# An antibody Fv against an Acetobacterium Spo0A homolog

The binder covers a patch of helices, loops and strands on the stage 0 sporulation protein A homolog from Acetobacterium, where hydrophobic side chains lie among charged ones. Every structure and outcome here is computed, not measured.

Target: MNNQIACYIADDSSLIRKIMSGICDEMGLSVLAEYENGDSMYESLTMLERTSPDVIFLDINMPGRSGKDLLDLLLDLNPEFIIIIVSSVDDTLLIKECLELGASNFIHKNTGKNAMKEIITTTLKNNGLV

Starting design: VH: QVQLQQSRAELARPGASVKMSCKASGYDFTLHVIQWVKQRPGQALEWIGYILLFDGTHKNNQKFKDKATLTADKSSSTAYMQLSSLTSDDSAVYYCARYEELDAYWGQGTTLTVSS VL: DIVLTQSPAILSVTPGDSVSLSCRASQSVDIDLHWYQQRSHESPRLLITYAEHRASGIPSRFSGNGSGTDFTLNINSVETEDFGMYFCQQDSPTPDTFGGGTKLEIK

Predicted starting complex, target first:
């Protein structure tokens, strides 16, 4: 039986999705789904179209619903979701608001891959998954 | 505006320790990765390690695990690197940098000279 | 540790020339290869990330390509401010490593 940690990736950038998916592969995390917008991800989760994730990488700058409102909806759906905010460096106030609302951590999009892996590792440890 | 101001040049003897600083301004210091890089003349740059104060994430290059200690102080928005058991191989320019931005913000460098 | 080998070590050109700089990795780094410029007496500046993506504010005369072990930085129509050192860097796997650099100098 594989006890892989399961992930969703929601980001409207195909490069960022490729980078994050590659990081997950290198860390042994299972990417169950990728979404180009948060509303599609939320709809998929509420309709139970696939296995729910342990970890959600959430771009707070995607078009549509504000990342803060989406974060609230996700945590209302499952307060055990480990949500890691993926953001540009210009979003400091929005990142802080998301952390106050219950996001588990954050990654800036242009962080080096080795540093991203360590941030993810720290987040998983703090939440008892590793 | 984002700025990283590094401490002044250091002159040290073999076997000593030095502690360099990198003072950040213009942004929330705790929410960005600070890395440290070594540059010797005529040699490739070497990554030393990085620190993220918000969650305690840190990693050192194994080559520097017994050489460099990275710390940070939230109240002064200052990152520190302590180099121990100095040898002439430690003579270099050391940079701190905020790593997440495409136009990466680098400090001006601190020159360390180790001589007997 | 991954060794990045840059060539040529020195490239002498006249403004307006187009040039290509090579970076070879000792094993595959996929697309995790980045290019930096360092002008004399300045800190490094990021030019290209993930092999081919220009950093913010970098002129279109700079371009990158490659994957795996062989990477190229291209500078079309070199301008006087382009003279200086160019380094490649990889950041997967740990530790991050840098190439020895190519010096671009005026002929």
């Amino acid at each position: 039986m594989n006890n892989q940690i399961a992930c969703y990736i929601a980001d409207d950038s195909s490069l960022i999705r490729k980078i994050m998916s590659g990081i997950c592969d290198e860390m042994g995390l299972s990417v169950l789904a990728e979404y180009e917008n948060g509303d599609s991800m939320y709809e998929s989760l509420t309709m139970l179209e696939r296995t729910s994730p342990d970890v959600i990488f959430l771009d707070i700058n995607m078009p549509g619903r504000s990342g803060k409102d989406l974060l609230d909806l996700l945590l209302d759906l499952n307060p055990e979701f480990i949500i890691i905010i993926v953001s540009s460096v210009d979003d400091t106030l929005l990142i802080k608001e998301c952390l106050e609302l219950g996001a588990s951590n954050f990654i800036h999009k242009n962080t080096g891959k080795n540093a991203m892996k360590e941030i993810i590792t720290t987040t998983l440890k703090n939440n008892g998954l590793v | 505006q984002v700025q990283l101001q590094q401490s002044r040049a250091e002159l040290a003897r073999p076997g000593a320790s030095v502690k360099m600083s990198c003072k950040a301004s213009g942004y929330d210091f705790t929410l960005h990765v600070i890395q440290w890089v070594k540059q010797r003349p005529g040699q490739a740059l070497e990554w030393i390690g990085y620190i993220l104060l918000f969650d305690g994430t840190h990693k050192n290059n194994q080559k520097f695990k017994d050489k460099a200690t990275l710390t940070a102080d939230k109240s002064s928005s200052t990152a520190y690197m302590q180099l121990s058991s100095l040898t002439s191989d430690d003579s270099a320019v050391y940079y701190c940098a905020r790593y997440e931005e495409l136009d990466a913000y680098w400090g001006q460098g601190t020159t360390l000279t180790v001589s007997s | 540790d991954i060794v990045l080998t840059q060539s040529p070590a020195i490239l002498s050109v006249t403004p307006g020339d187009s040039v290509s700089l090579s970076c070879r990795a000792s094993q595959s780094v996929d697309i995790d290869l980045h290019w930096y410029q360092q002008r004399s007496h300045e800190s490094p500046r990021l030019l290209i990330t993930y092999a081919e993506h220009r950093a913010s504010g970098i002129p279109s005369r700079f371009s990158g390509n490659g994957s795996g072990t062989d990477f190229t930085l291209n500078i079309n129509s070199v301008e006087t401010e382009d003279f200086g050192m160019y380094f490649c860097q990889q950041d997967s796997p740990t530790p991050d490593t840098f190439g020895g650099g190519t010096k671009l100098e005026i002929k």

Numbering is sequential along each chain. Binder residues are labelled heavy-chain or light-chain, and unlabelled residues are the target's. Each mutant is built on and compared with the template, the best design so far.

## Heavy-chain T57L and E101I, light-chain P93A

Heavy-chain T57 contacts E118 and I119 and hydrogen-bonds to T122. Heavy-chain E101 grazes V89, and light-chain P93 grazes N114. What do these replacements do?

Prediction: The effect is positive, and this mutant becomes the template. Heavy-chain I101 lies against I16 and K109, its backbone hydrogen-bonding to N110. Heavy-chain L57 loses the T122 bond, and light-chain A93 remains peripheral. Burying isoleucine beside I16 plausibly helps, though no edit is isolated.

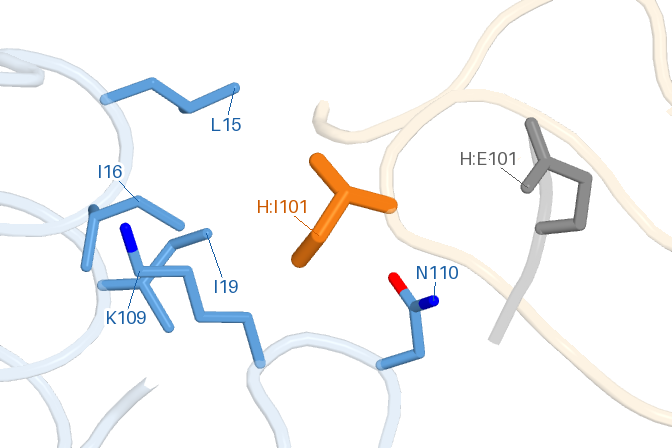
Heavy-chain E101I near I16, K109 and N110, with the old side chain gray (overlaid on the new pose), the new one orange and target residues blue. The close-ups each come from a single predicted structure, whose polar contacts are dashed; only those that persist from model to model count as bonds in the text.

## Heavy-chain L52N, Y99N and I101E

Heavy-chain L52 brushes T111 and I119, heavy-chain Y99 brushes N110, and heavy-chain I101 contacts I16 and K109. Can polar residues substitute?

Prediction: A large loss follows, with no reliable binding arrangement. Returning a charge to the neighborhood of I16 may contribute.

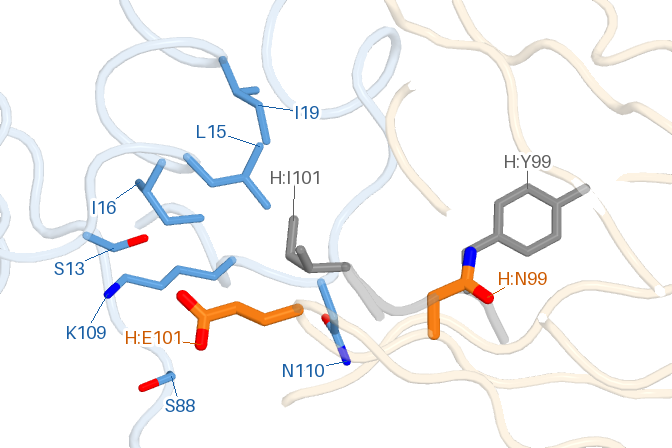
Heavy-chain I101E and Y99N near I16, K109 and N110.

## Heavy-chain D28H and Y50R, light-chain Y50I

Heavy-chain D28 hydrogen-bonds to T92, heavy-chain Y50 rests on A115, and light-chain Y50 covers L15 and I19. How does the mutant fare?

Prediction: It is strongly deleterious. Heavy-chain H28 touches T92 without the bond, while light-chain I50 keeps both contacts. Heavy-chain R50 pairs with E118, but heavy-chain K59 loses that partner, so the salt bridge probably adds little.

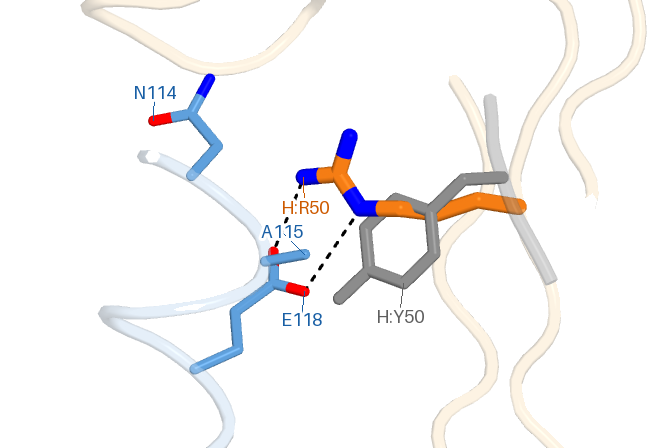
Heavy-chain Y50R near A115 and E118.

## Heavy-chain D55F, L57Y and E100Q

Heavy-chain D55 touches I119, heavy-chain L57 meets E118 and I119, and heavy-chain E100 touches N110. What do two rings and an amide bring?

Prediction: The modelled interaction gets weaker. Heavy-chain F55 shifts to N105 and F106, heavy-chain Y57 hydrogen-bonds to T122, and heavy-chain Q100 retains N110. These contacts leave the loss unexplained.

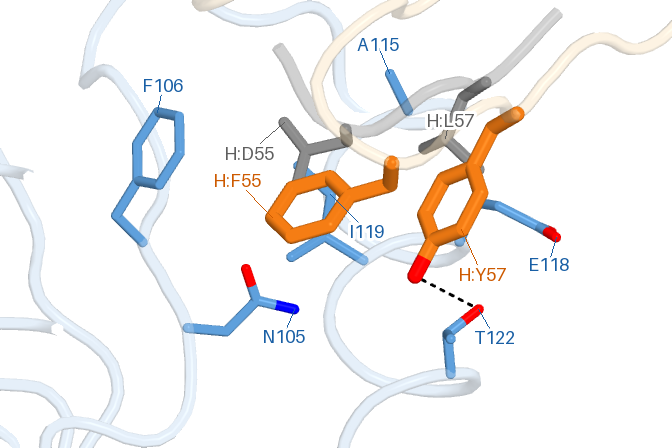
Heavy-chain L57Y and D55F near F106, I119 and T122.

## Heavy-chain E100K, light-chain D91F and S92E

Heavy-chain E100 touches N110, while light-chain D91 and S92 both skim K113. What follows from rearranging these charges?

Prediction: The effect is strongly negative, and the binder's placement becomes uncertain. Losing acids and adding lysine may suit this lysine-bearing surface poorly.

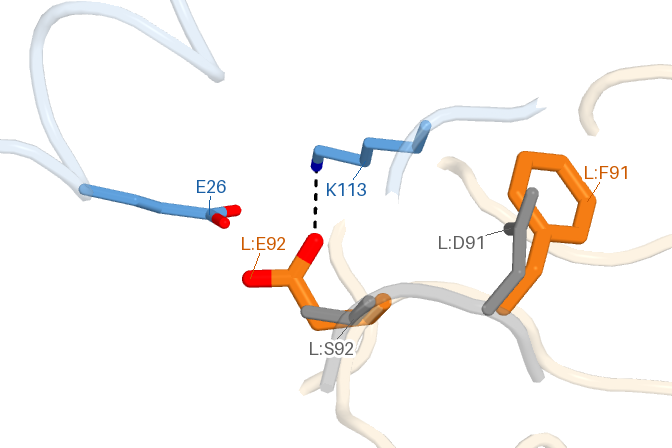
Light-chain S92E and D91F near E26 and K113.

## Heavy-chain L52T and E100Y

Heavy-chain L52 lightly contacts T111 and I119, and heavy-chain E100 adjoins N110. What if one shrinks and the other grows?

Prediction: The modelled interaction gets much weaker. Heavy-chain Y100 still meets N110, but heavy-chain T52 holds no stable contact, and heavy-chain D55 leaves I119. The leucine may help shape its loop.

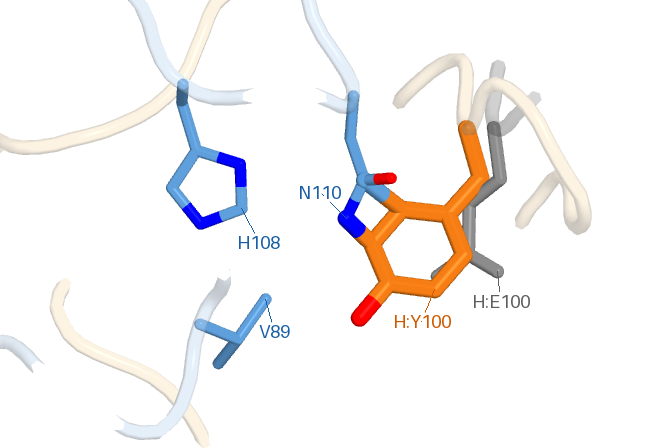
Heavy-chain E100Y near H108 and N110.

## Heavy-chain L52F and L57F

Both leucines border I119, heavy-chain L52 only lightly. How do phenylalanines compare?

Prediction: They bring a large loss. Heavy-chain F52 reaches F106 and I119, and heavy-chain F57 keeps E118 and I119. However, heavy-chain H32 loses its hydrogen bond to D90, and heavy-chain D55 loses I119, suggesting that the bulk displaces neighbors.

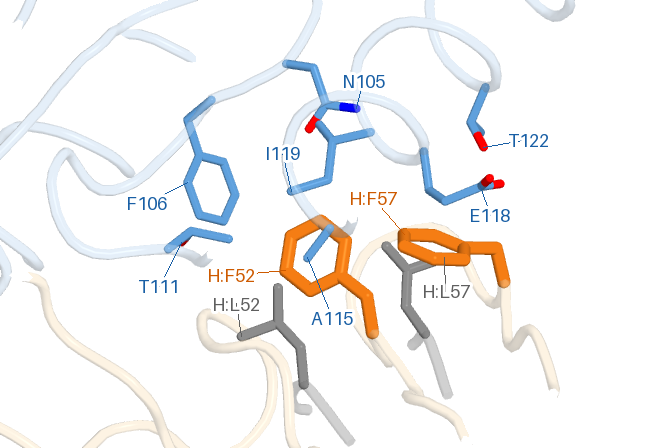
Heavy-chain L57F and L52F near F106, E118 and I119.

## Heavy-chain R98S, light-chain D32L

Heavy-chain R98 grazes N110. Light-chain D32 forms a salt bridge with K113 but sits near the like-charged E26. What does removing both charges do?

Prediction: It is strongly deleterious, leaving no dependable model of the complex. Leucine cannot pair with K113, and the arginine may have supported its own loop.

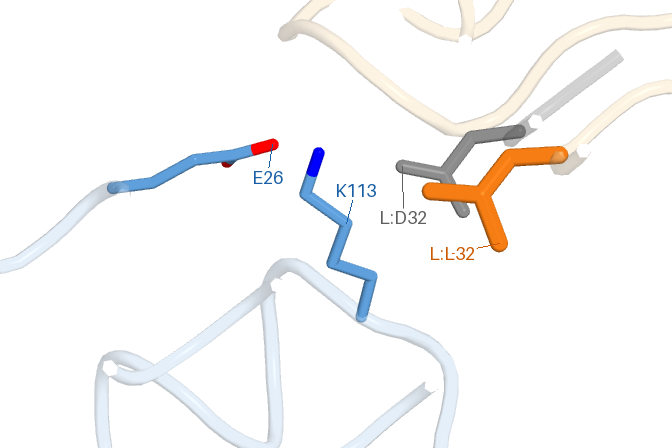
Light-chain D32L near E26 and K113.

## Light-chain D32L and H53N

Light-chain D32 pairs with K113, and light-chain H53 leans on L15. What happens with this combination?

Prediction: The effect is negative. Light-chain L32 only skims K113, and light-chain N53 only skims L15. The lost salt bridge and packing probably outweigh any relief of repulsion from E26.

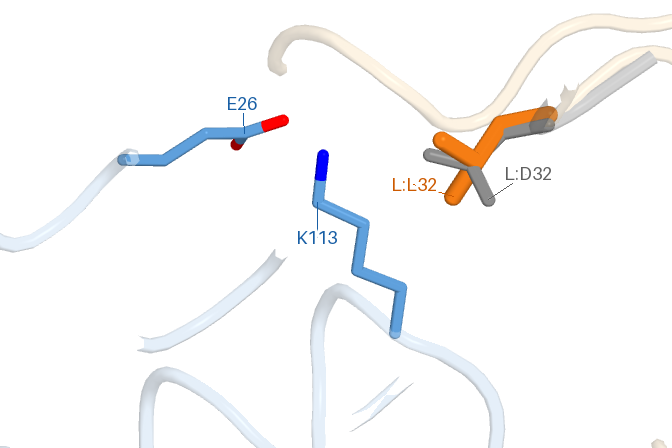
Light-chain D32L beside E26 and K113.

## Heavy-chain Y50N and F54M, light-chain D32N

Heavy-chain Y50 covers A115, heavy-chain F54 meets I95, L99 and F106, and light-chain D32 pairs with K113. Can amides and methionine stand in?

Prediction: A large loss results, without a trustworthy docking position. Two rings and a salt bridge disappear together, so the cause may be shared.

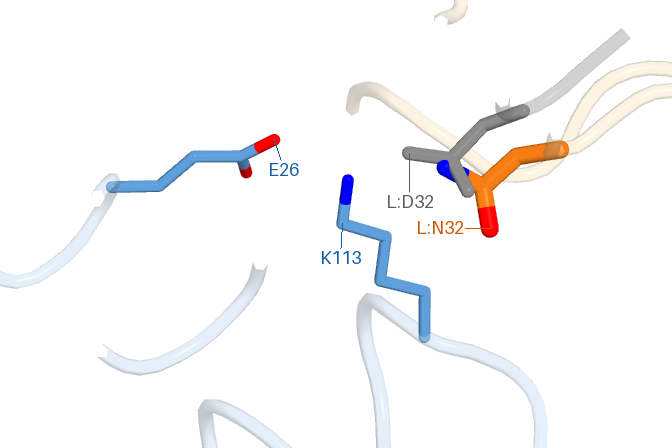
Light-chain D32N near E26 and K113.

## Heavy-chain D28T and F54W, light-chain T94E

Heavy-chain D28 hydrogen-bonds to T92, heavy-chain F54 lies against I95, L99 and F106, and light-chain T94 hydrogen-bonds to N114. What do these edits yield?

Prediction: They yield a gain and a new template. Heavy-chain T28 hydrogen-bonds to the D90 backbone, heavy-chain W54 spans T92, I95 and K96, and light-chain E94 touches N114 without the bond. The broader ring may cover this helix better, though the credit cannot be divided.

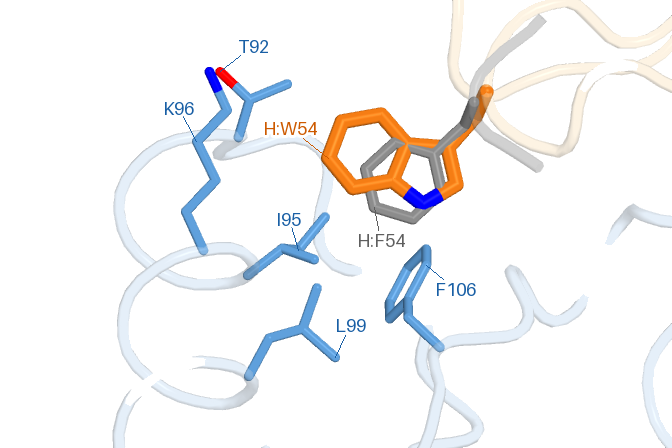
Heavy-chain F54W near T92, I95, K96 and F106.

## Heavy-chain Y50E and Y99R, light-chain Y50Q

These tyrosines contact A115, N110 (faintly), and L15 with I19, respectively. Can flexible polar side chains replace them?

Prediction: The modelled interaction weakens sharply. Heavy-chain E50 hardly reaches A115, heavy-chain R99 stays marginal, and light-chain Q50 loses L15. Reduced hydrophobic cover is a likely cause.

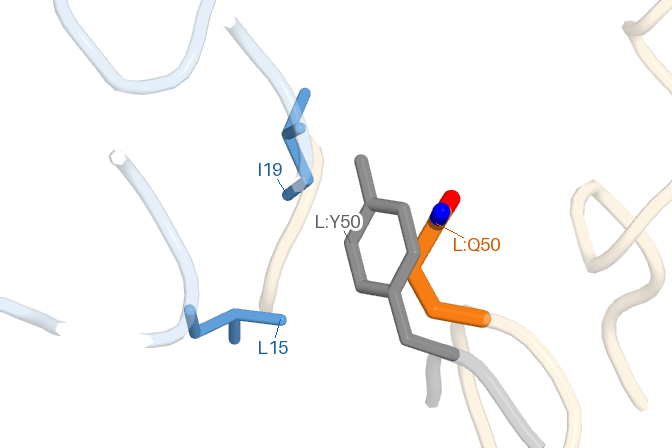
Light-chain Y50Q near L15 and I19.

## Heavy-chain E100D, light-chain S92D

Heavy-chain E100 touches N110, and light-chain S92 brushes K113 and N114. How do aspartates perform?

Prediction: They are beneficial, and the mutant becomes the template. Heavy-chain D100 adds a hydrogen bond to N110, and light-chain D92 forms a salt bridge with K113. These bonds apparently outweigh the new acid's proximity to E26.

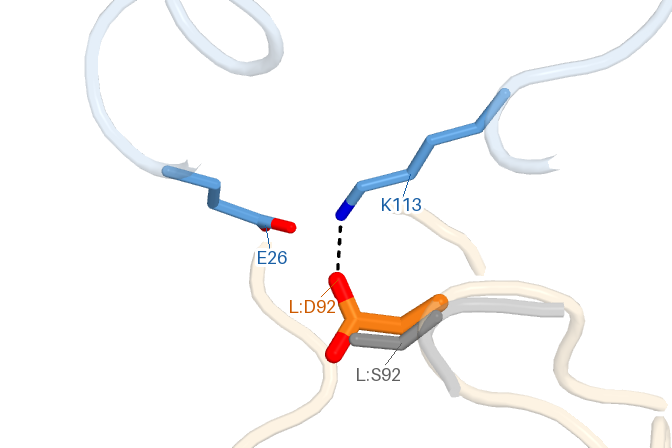
Light-chain S92D near E26 and K113.

## Heavy-chain D55A and L102D, light-chain I31F

Heavy-chain D55 touches I119, heavy-chain L102 grazes L15, and light-chain I31 meets K18. Does the balance shift?

Prediction: The effect is about neutral, so the template stays. Heavy-chain A55 keeps I119, heavy-chain D102 makes no lasting contact, and light-chain F31 adds I19. Heavy-chain W54 trades T92 and K96 for F106. Small gains and losses may cancel.

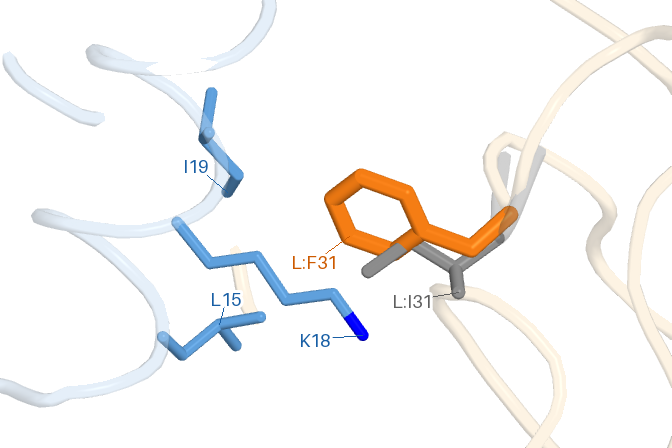
Light-chain I31F near K18 and I19.

## Heavy-chain L52A and R98N

Heavy-chain L52 skims T111 and I119, and heavy-chain R98 skims N110. What does shortening both do?

Prediction: The effect is strongly negative. Heavy-chain N98 gains a hydrogen bond to N110, but heavy-chain A52 has no stable partner, and heavy-chain W54 leaves T92 and K96. The original residues may position their loops.

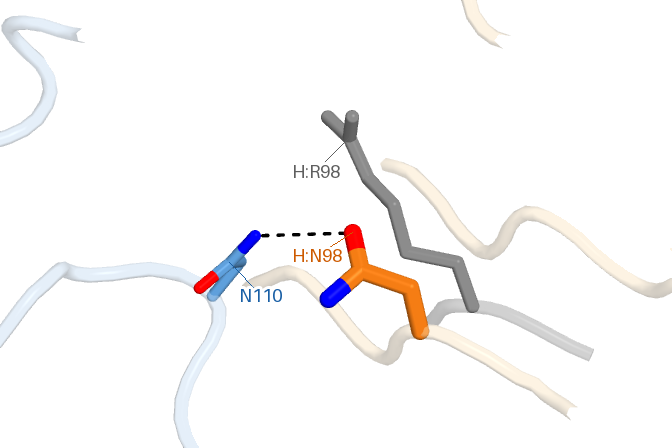
Heavy-chain R98N near N110.

## Heavy-chain L57V and K59Y, light-chain Y50S

Heavy-chain L57 contacts I119, heavy-chain K59 pairs with E118, and light-chain Y50 covers L15 and I19. What results?

Prediction: The loss is large, and the complex cannot be modelled with confidence. Tyrosine cannot form the salt bridge, and serine is probably too small to cover the hydrophobic pair.

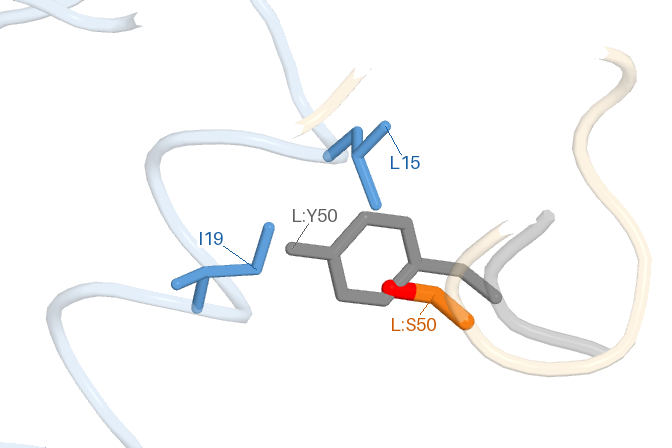
Light-chain Y50S near L15 and I19.

## Light-chain Y50F, D92E and E94Q

Light-chain Y50 covers L15 and I19, light-chain D92 pairs with K113, and light-chain E94 touches N114. Do conservative edits matter?

Prediction: The modelled interaction gets weaker. All these contacts persist, so they do not explain the loss.

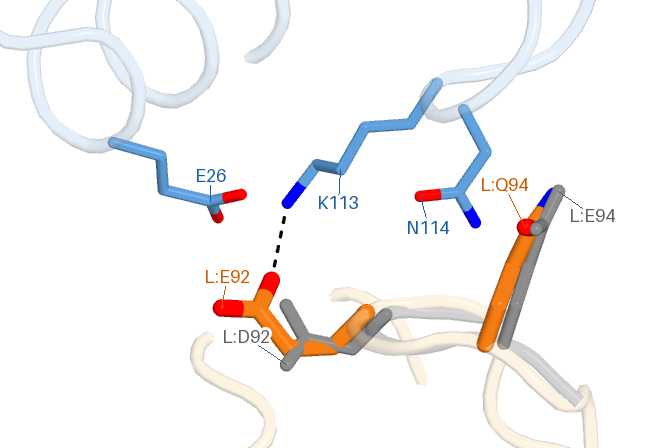
Light-chain D92E and E94Q near E26, K113 and N114.

## What this target wants

The best design carries heavy-chain D28T, F54W, T57L, E100D and E101I with light-chain S92D, P93A and T94E. It is predicted to be far better than the start, with a confidently modelled interface.

Final design: VH: QVQLQQSRAELARPGASVKMSCKASGYTFTLHVIQWVKQRPGQALEWIGYILLWDGLHKNNQKFKDKATLTADKSSSTAYMQLSSLTSDDSAVYYCARYDILDAYWGQGTTLTVSS VL: DIVLTQSPAILSVTPGDSVSLSCRASQSVDIDLHWYQQRSHESPRLLITYAEHRASGIPSRFSGNGSGTDFTLNINSVETEDFGMYFCQQDDAEPDTFGGGTKLEIK

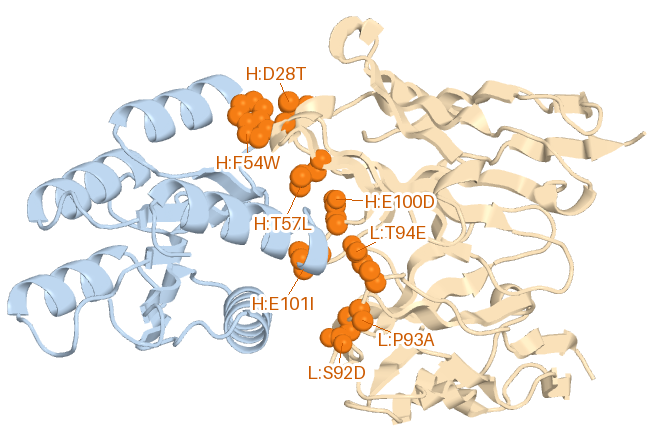
The whole final complex, with the target pale blue, the binder pale orange and side chains that differ from the start as orange spheres.

Because edits come in groups, individual preferences are inferences. The predictions favor hydrophobic cover: heavy-chain I101 at I16, light-chain Y50 over L15 and I19, heavy-chain W54 along I95, heavy-chain Y50 on A115 and heavy-chain L57 on I119.

They also favor matched polar partners: light-chain D32 and D92 for K113, heavy-chain K59 for E118, heavy-chain D100 for N110, and heavy-chain T28 and H32 for D90.

They argue against replacing either chain's Y50 or removing the charge of light-chain D32. Every mutant altering heavy-chain L52, R98 or Y99 shows a large predicted loss, so light contact does not mean a position is free to change.